# Fitting a nanobody to an aspartate carbamoyltransferase chain

An arginine closes the target's sequence, its long, positively charged side chain ending a loop. It belongs to a site of helices and loops on the aspartate carbamoyltransferase catalytic chain from Burkholderiaceae, of which this sequence may be one domain. The binder is a 124-residue nanobody with three binding loops, CDR1 to CDR3. All structures and binding effects here are computed, and none has been checked by experiment.

Target: MASNMKLFRATQQTLLREAMSQLEMTREEFAARLSVSRRTLDKWLLPSESSDFRALPEMGRAYIQEILTWHSVDSSASNR

Starting nanobody: QVQLVESGGGLVQAGDSLRLACAASGIDLDEYRAGWFRQAPGKEREYIARIGLILEKTYYADSVKGRYTISRDNAKNTAYLQMNSLKPEDTANYYCAASEGVGRSYQAEGWEYWGQGTQVTVSS

Predicted complex (target, then binder):
Amino acid sequence: MASNMKLFRATQQTLLREAMSQLEMTREEFAARLSVSRRTLDKWLLPSESSDFRALPEMGRAYIQEILTWHSVDSSASNR
Amino acid sequence: QVQLVESGGGLVQAGDSLRLACAASGIDLDEYRAGWFRQAPGKEREYIARIGLILEKTYYADSVKGRYTISRDNAKNTAYLQMNSLKPEDTANYYCAASEGVGRSYQAEGWEYWGQGTQVTVSS
């Protein structure tokens, strides 16, 4: 319950990094999971003040939050 | 400038406990995954444990599972490794690491920042 509130308040950059960390994915693998180019993912990860920064679509943010919510409650999480 | 500084190592007897600390500066550890590795003389650096970013899930290598506990105190910007039931084979230089959460966590290449290490010696 408290962990889900942290996910809703996180910056998009932190949310994306949390997802890659929990799923043990490189940027290339995670971009494929999200069905976007590596270039798009990199722009989502830029600081918000960067001229190349790209806002994560609201549906994309919600999708990542849901993945982490389901992965977070799975007691059989990766042994690594 | 990012720095990780380990402390708390020393000489202990088999069966003892130790708590290592990793004080960070230049980054906020609550936005980074933190981990511990160790390296015994003549061996490769071995993954021990990690703690996640905002969800703070913990993971352990089989060799230490049940004996070691990783934690983080965000107010002190410090990660900890509590080591219980220490054995002579736990003797090693212990390294703290941090990364932005990308790459393989069980491999040293998945970590961007490293401390200088703190020596733990467990005598029988």

Residues are numbered sequentially along each chain, without an antibody numbering scheme. Every edit is to the nanobody, and each variant is built on and compared with the reference, the best design so far. The first reference is the starting sequence, which cannot be placed reliably on the target.

## A CDR3 serine and a CDR2 glycine

What does S105->N, a hydroxyl traded for an amide in CDR3, do? The variant ranks lower. Neither it nor the reference has a dependable binding position, so contacts cannot explain the difference.

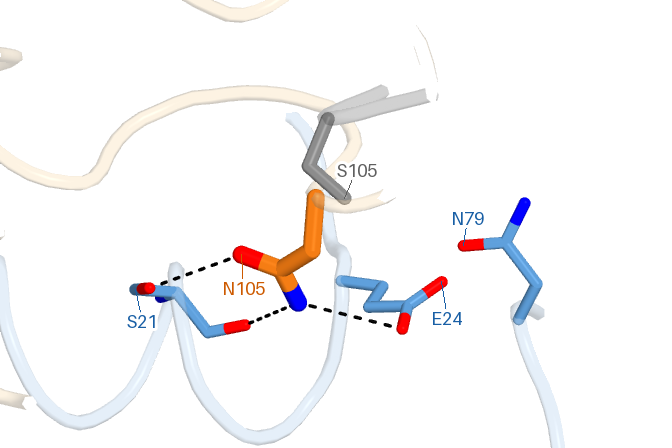
S105->N near target S21, E24 and N79, with the old side chain gray, the new one orange and target residues blue. In every panel, a dashed line is a polar contact in that particular model; the text follows the consensus of the predictions, so the two can differ.

How does a long, positive side chain fare there, in S105->K? This is also a predicted loss. The placement remains uncertain, leaving no contact to blame, and serine stays.

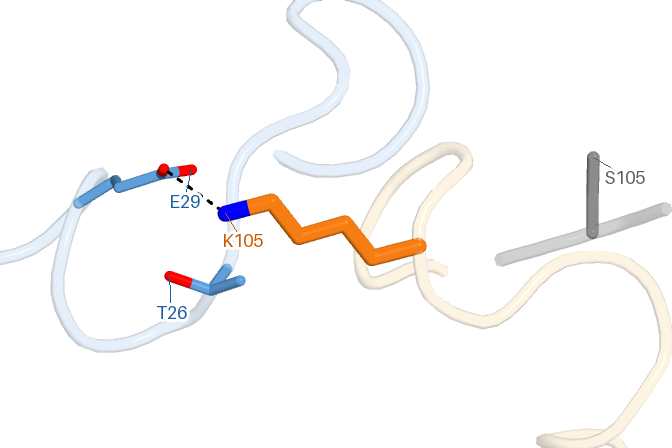
S105->K near target T26 and E29, with the old binder laid onto the new pose.

What happens with G52->T in CDR2? The modelled interaction gets stronger, and this variant becomes the reference. The nanobody now has a defined position, with T52 hydrogen-bonding to target E18 and resting against Q22. Threonine supplies a hydroxyl and a methyl where glycine had no side chain, and it may also steady the loop.

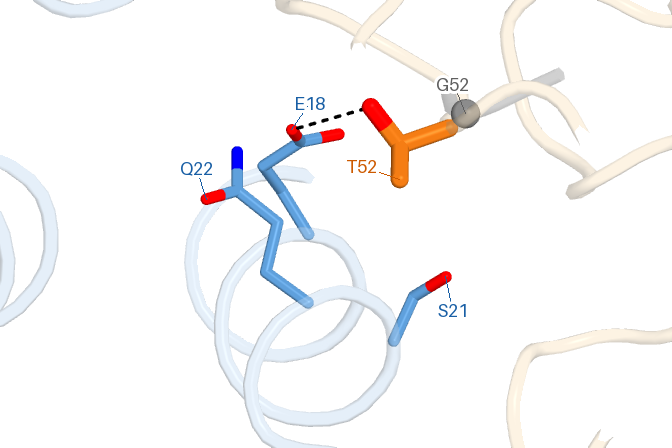
G52->T with target E18, S21 and Q22.

## Along the target helix and the loop after it

Does G101->S in CDR3 make a difference? It is predicted to be neutral and is not kept. Glycine only grazes target M20, S21 and M25, and serine finds no lasting partner. Meanwhile the nanobody's I54 shifts from target K6 to L7.

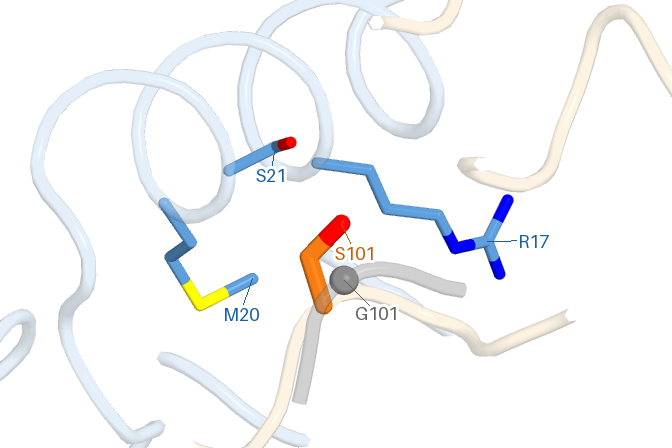
G101->S with target R17, M20 and S21.

What comes of shrinking two large side chains with R50->G + Y106->T? The variant ranks lower and loses its defined position. In the reference, CDR2's R50 forms a salt bridge with target E24 and hydrogen-bonds to the backbone of S21 and R80, while CDR3's Y106 lies against R80. The shorter replacements probably cannot span those gaps, though either edit could be responsible.

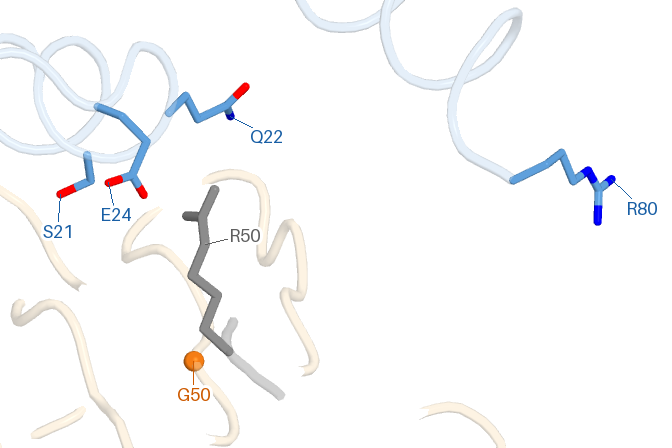
R50->G with target S21, Q22, E24 and R80.

How does E100->F, an acid replaced by an aromatic ring in CDR3, compare? The ranking is about the same, so the reference stands. E100 lies along target R17 and forms a salt bridge with it. F100 gives up the charge pairing but keeps the close contact and adds a hydrogen bond through its backbone, which may even out the trade.

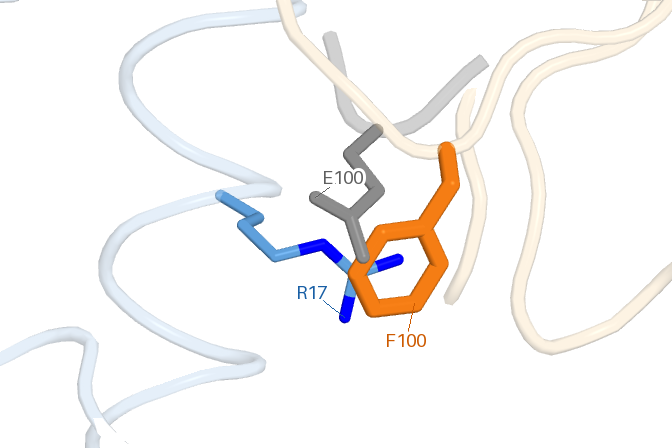
E100->F with target R17.

And a ring in CDR2, with L55->F? No real change is predicted, and leucine stays. L55 touches target S3, L7 and E18, and its backbone hydrogen-bonds to E18. Phenylalanine reaches K6 and L68 as well but loses that bond, and the nanobody's T52 parts from target Q22. The wider coverage seems to be offset by these losses.

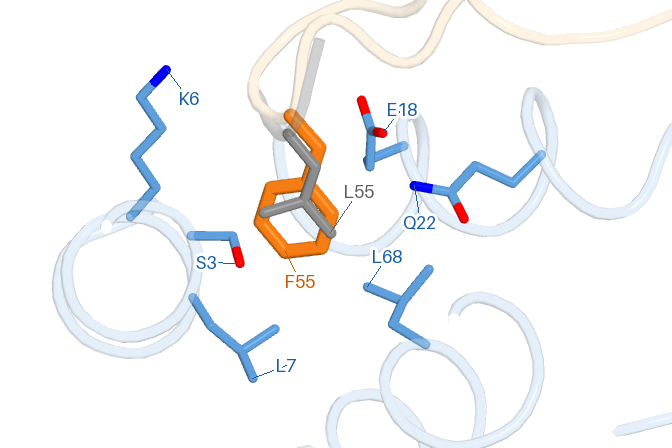
L55->F with target S3, K6, L7, E18, Q22 and L68.

What follows from R104->I + S105->N in CDR3? The predicted loss is large, and the nanobody can no longer be placed with confidence. R104 had a hydrogen bond to the backbone of target E24 and a salt bridge with E29, while S105 bonded to E24 through both backbone and side chain. A hydrocarbon seems ill suited to this acidic patch, but the edits cannot be judged separately here.

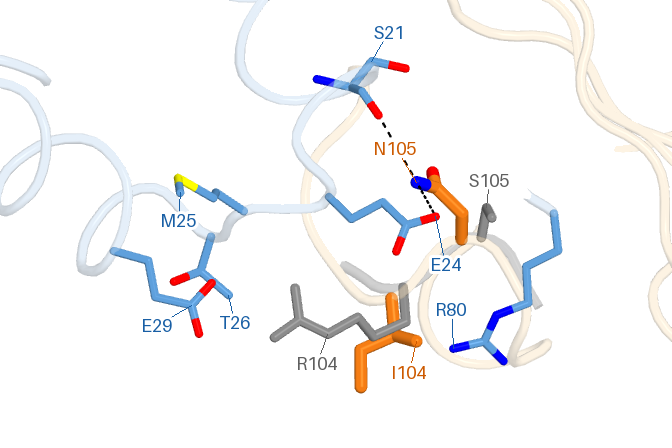
R104->I + S105->N with target S21, E24, M25, T26, E29 and R80.

How does L53->E + R104->K + Y106->Q turn out? It is expected to hurt, and again the position is uncertain. CDR2's L53 had nestled against target T14 and R17, with its backbone bonded to E18. An acid there might be repelled by E18, lysine offers fewer hydrogen-bond donors than arginine, and glutamine lacks the ring that met target R80. Any of these could contribute.

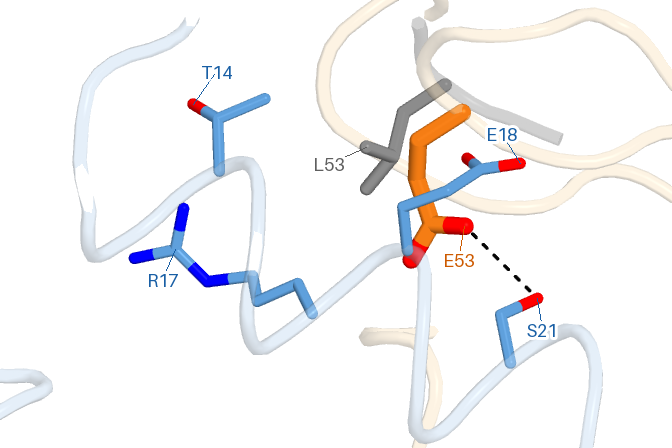
L53->E with target T14, R17, E18 and S21.

## CDR3 opposite target R17 and R27

What if the charges are rearranged with E100->R + G101->D? The pair is predicted to be beneficial, and both edits carry forward. D101 forms salt bridges with target R17 and R27, where glycine offered next to nothing. R100 still lies along R17, but now brings like charges together. The new bridges plausibly outweigh that repulsion, although neither edit is tested alone. Elsewhere, the nanobody's K57 gains a hydrogen bond to target S72.

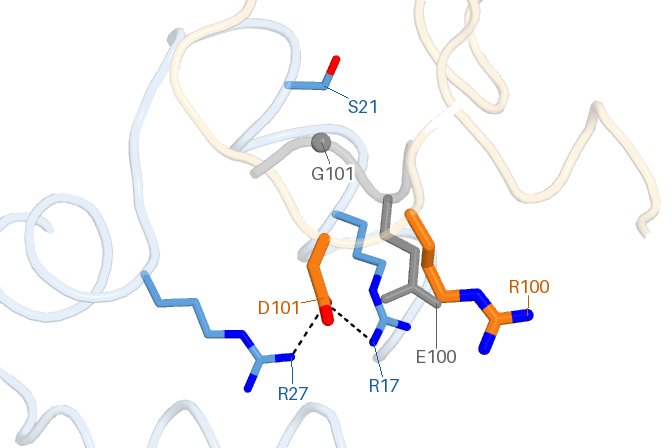
E100->R + G101->D with target R17, S21 and R27.

Where does L55->V + D101->E + V102->P lead? This variant ranks higher and takes over as the reference. V55 gives up target S3 and K6, keeps L7 and E18, and restores the backbone bond to E18. The longer E101 lets go of R17 and lies along R27, keeping that salt bridge. P102 retains valine's contact with M20 and may stiffen CDR3. The nanobody's Y59 also gains a hydrogen bond to the backbone of target Q22, while the bonds from R50 to target S21 and from K57 to target S72 disappear. The credit belongs to the edits as a group.

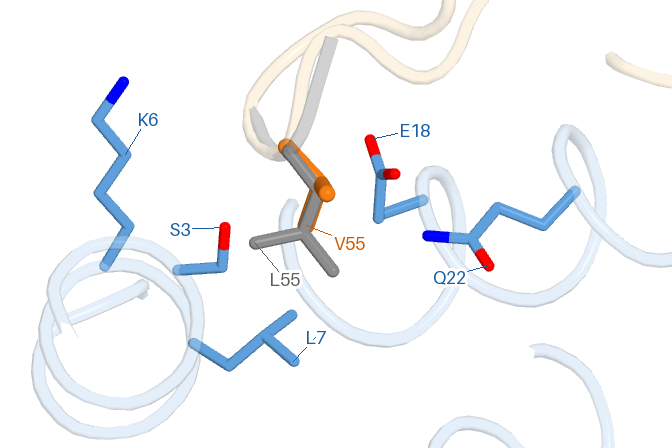
L55->V with target S3, K6, L7, E18 and Q22.

## CDR3 along target E24 to R27

What is the effect of removing a side chain with S105->G? The modelled interaction gets weaker. Glycine preserves the backbone hydrogen bond to target E24 but cannot supply the one from serine's hydroxyl, which suggests that this small group matters. The nanobody's E101 also loses its snug fit along target R27.

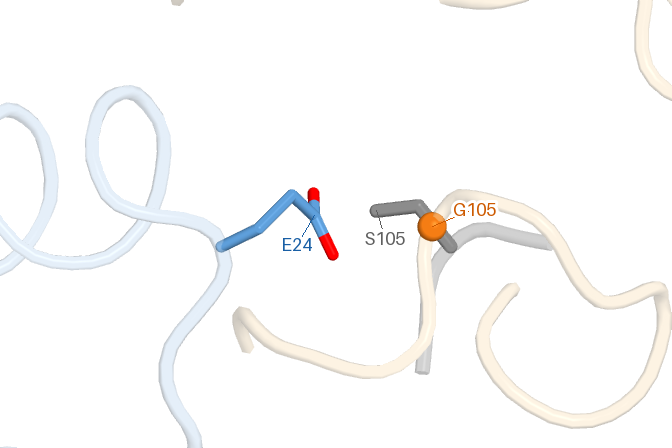
S105->G with target E24.

What about E101->Q, which keeps the shape and drops the charge? It is predicted to be deleterious. The salt bridge to target R27 goes, and glutamine only brushes that arginine. New contacts from the nanobody's P102 to target T26 and R27 do not compensate, so the negative charge appears to be what counts.

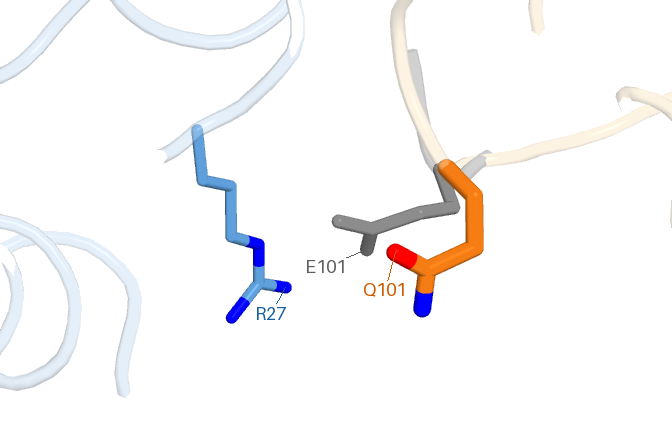
E101->Q with target R27.

How does G103->D + Y106->K fare? It ranks far lower. D103 leans on target T26, which glycine scarcely reached. However, Y106 had covered E24 and R80 and hydrogen-bonded to the R80 backbone, whereas lysine just skims E24. The nanobody's Y47 and R50 lose links to R80 too. A loosened hold on the target's tail is a likely cause, though aspartate beside the acidic E24 may share the blame.

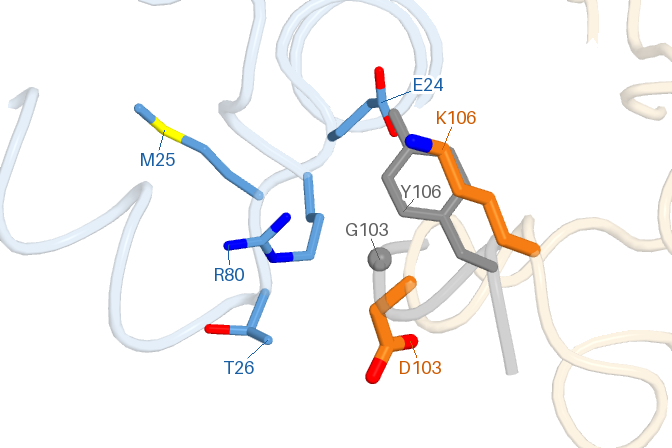
G103->D + Y106->K with target E24, M25, T26 and R80.

What does S105->N do on its own in the present reference? It brings a large predicted loss. Serine's hydrogen bonds to target E24 vanish, and asparagine makes only glancing contact with S21 and E24. The neighbouring R104 loses its backbone bond to E24 as well. The bulkier amide seems to fit poorly where the hydroxyl sat.

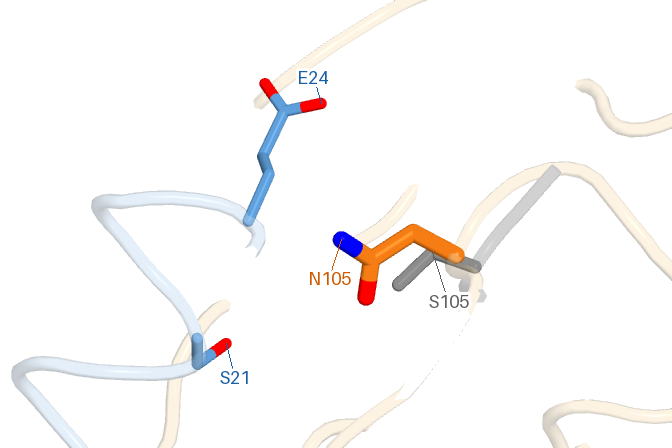
S105->N with target S21 and E24.

## Across the three loops

What results from R33->L + I54->F + G103->E, one edit in each loop? The modelled interaction gets much weaker, with no reliable placement left. R33 and G103 had only marginal contacts, while I54 fitted against target K6, T14 and E18 and bonded to E18 through its backbone. A ring could crowd that spot, or the other edits could reshape their loops, and the contacts cannot settle which.

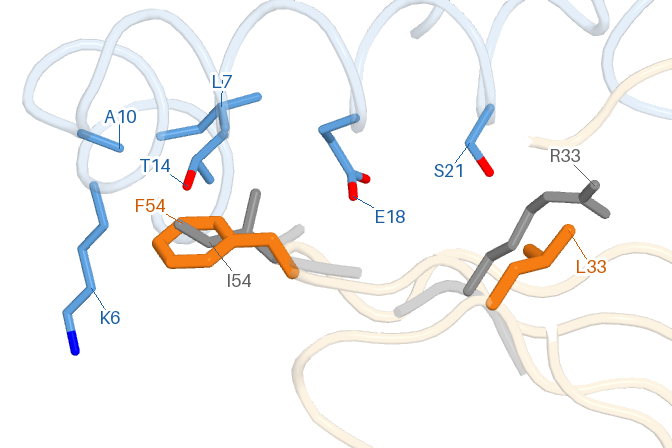
R33->L + I54->F with target K6, L7, A10, T14, E18 and S21.

How does E101->Q + G103->I compare with the reference? It ranks far lower, and its position is uncertain. E101->Q alone cost the salt bridge to target R27, but with a smaller drop and the pose intact, so isoleucine probably adds damage. Although G103 hardly meets target E24, M25 and T26, it may allow a backbone turn that a branched residue resists.

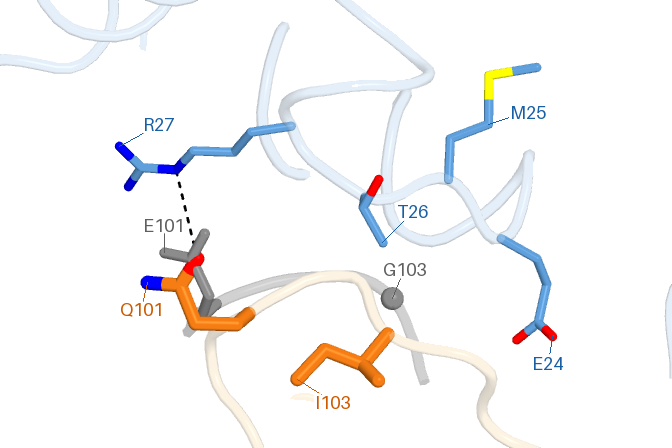
E101->Q + G103->I with target E24, M25, T26 and R27.

What does R100->F change? It is a predicted gain, and the variant becomes the reference. Phenylalanine keeps the contact with target R17 without the like-charge repulsion. CDR1's E31 now forms a salt bridge and a backbone hydrogen bond with R17, and also bonds to target T14. The same ring was neutral earlier, probably because it then replaced an attractive charge and here replaces a repulsive one.

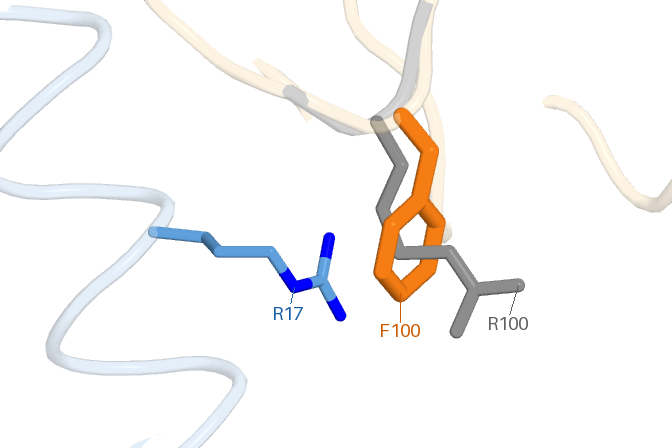
R100->F with target R17.

And Y59->F + S105->N, which replaces a hydroxyl-bearing residue in both CDR2 and CDR3? The pair is expected to hurt badly. F59 still touches target Q22 and R80, but loses tyrosine's contact with N79 and its hydrogen bonds to H71 and the Q22 backbone. N105 keeps only the backbone bond to target E24, though it rests against that residue, and the nanobody's R50 loses its salt bridge there. Since S105->N alone already caused a large drop, the cost of Y59->F is unclear.

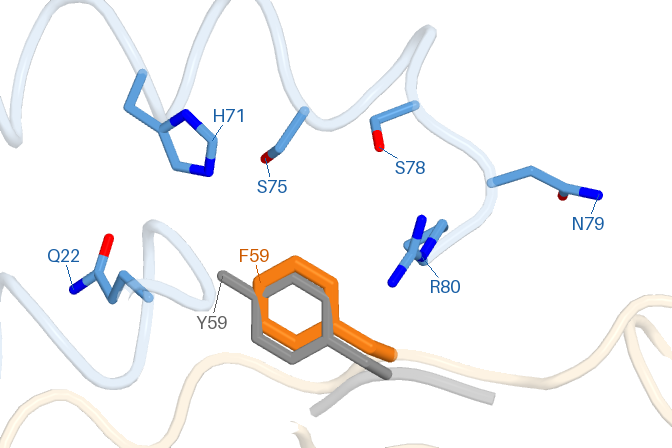
Y59->F with target Q22, H71, S75, S78, N79 and R80.

## What the target asks of a binder

The best design overall carries G52->T + L55->V + E100->F + G101->E + V102->P relative to the start. It ranks far higher than the starting nanobody, and its interface is modelled with confidence.

Final nanobody: QVQLVESGGGLVQAGDSLRLACAASGIDLDEYRAGWFRQAPGKEREYIARITLIVEKTYYADSVKGRYTISRDNAKNTAYLQMNSLKPEDTANYYCAASFEPGRSYQAEGWEYWGQGTQVTVSS

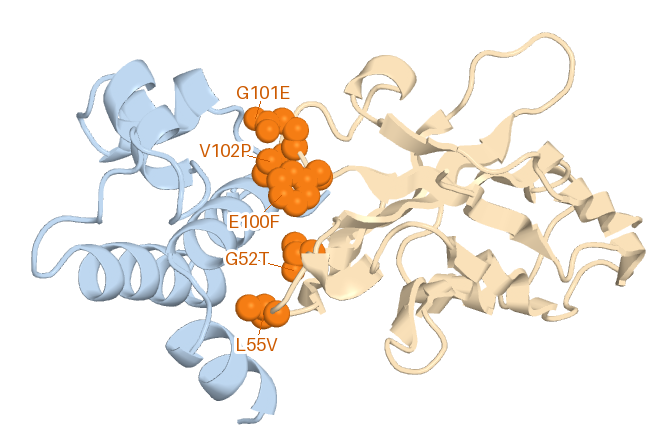
The final complex, with the target pale blue, the binder pale orange and side chains that differ from the start as orange spheres.

Along the target's helix, the predictions favor threonine at nanobody position 52 to hydrogen-bond with target E18, followed by nonpolar L53, I54 and V55, whose backbone also meets E18. For the nearby arginines, they favor an acid at 101 facing target R27 and an uncharged ring at 100 against target R17, with the nanobody's E31 supplying the opposite charge.

Target E24 is best served by serine at 105, together with R50 and the backbone of R104. The nanobody's Y47, R50, Y59 and Y106 gather around target R80. Keeping R50, Y59, Y106 and the flexible G103 is the cautious choice, although each was changed only alongside other edits.

The predictions argue against asparagine, lysine or glycine at 105, against neutralizing E101, and against a positive charge at 100 beside target R17. Extra bulk at 55 brings no predicted benefit, so what this site appears to reward is matched charges and well-placed hydrogen bonds.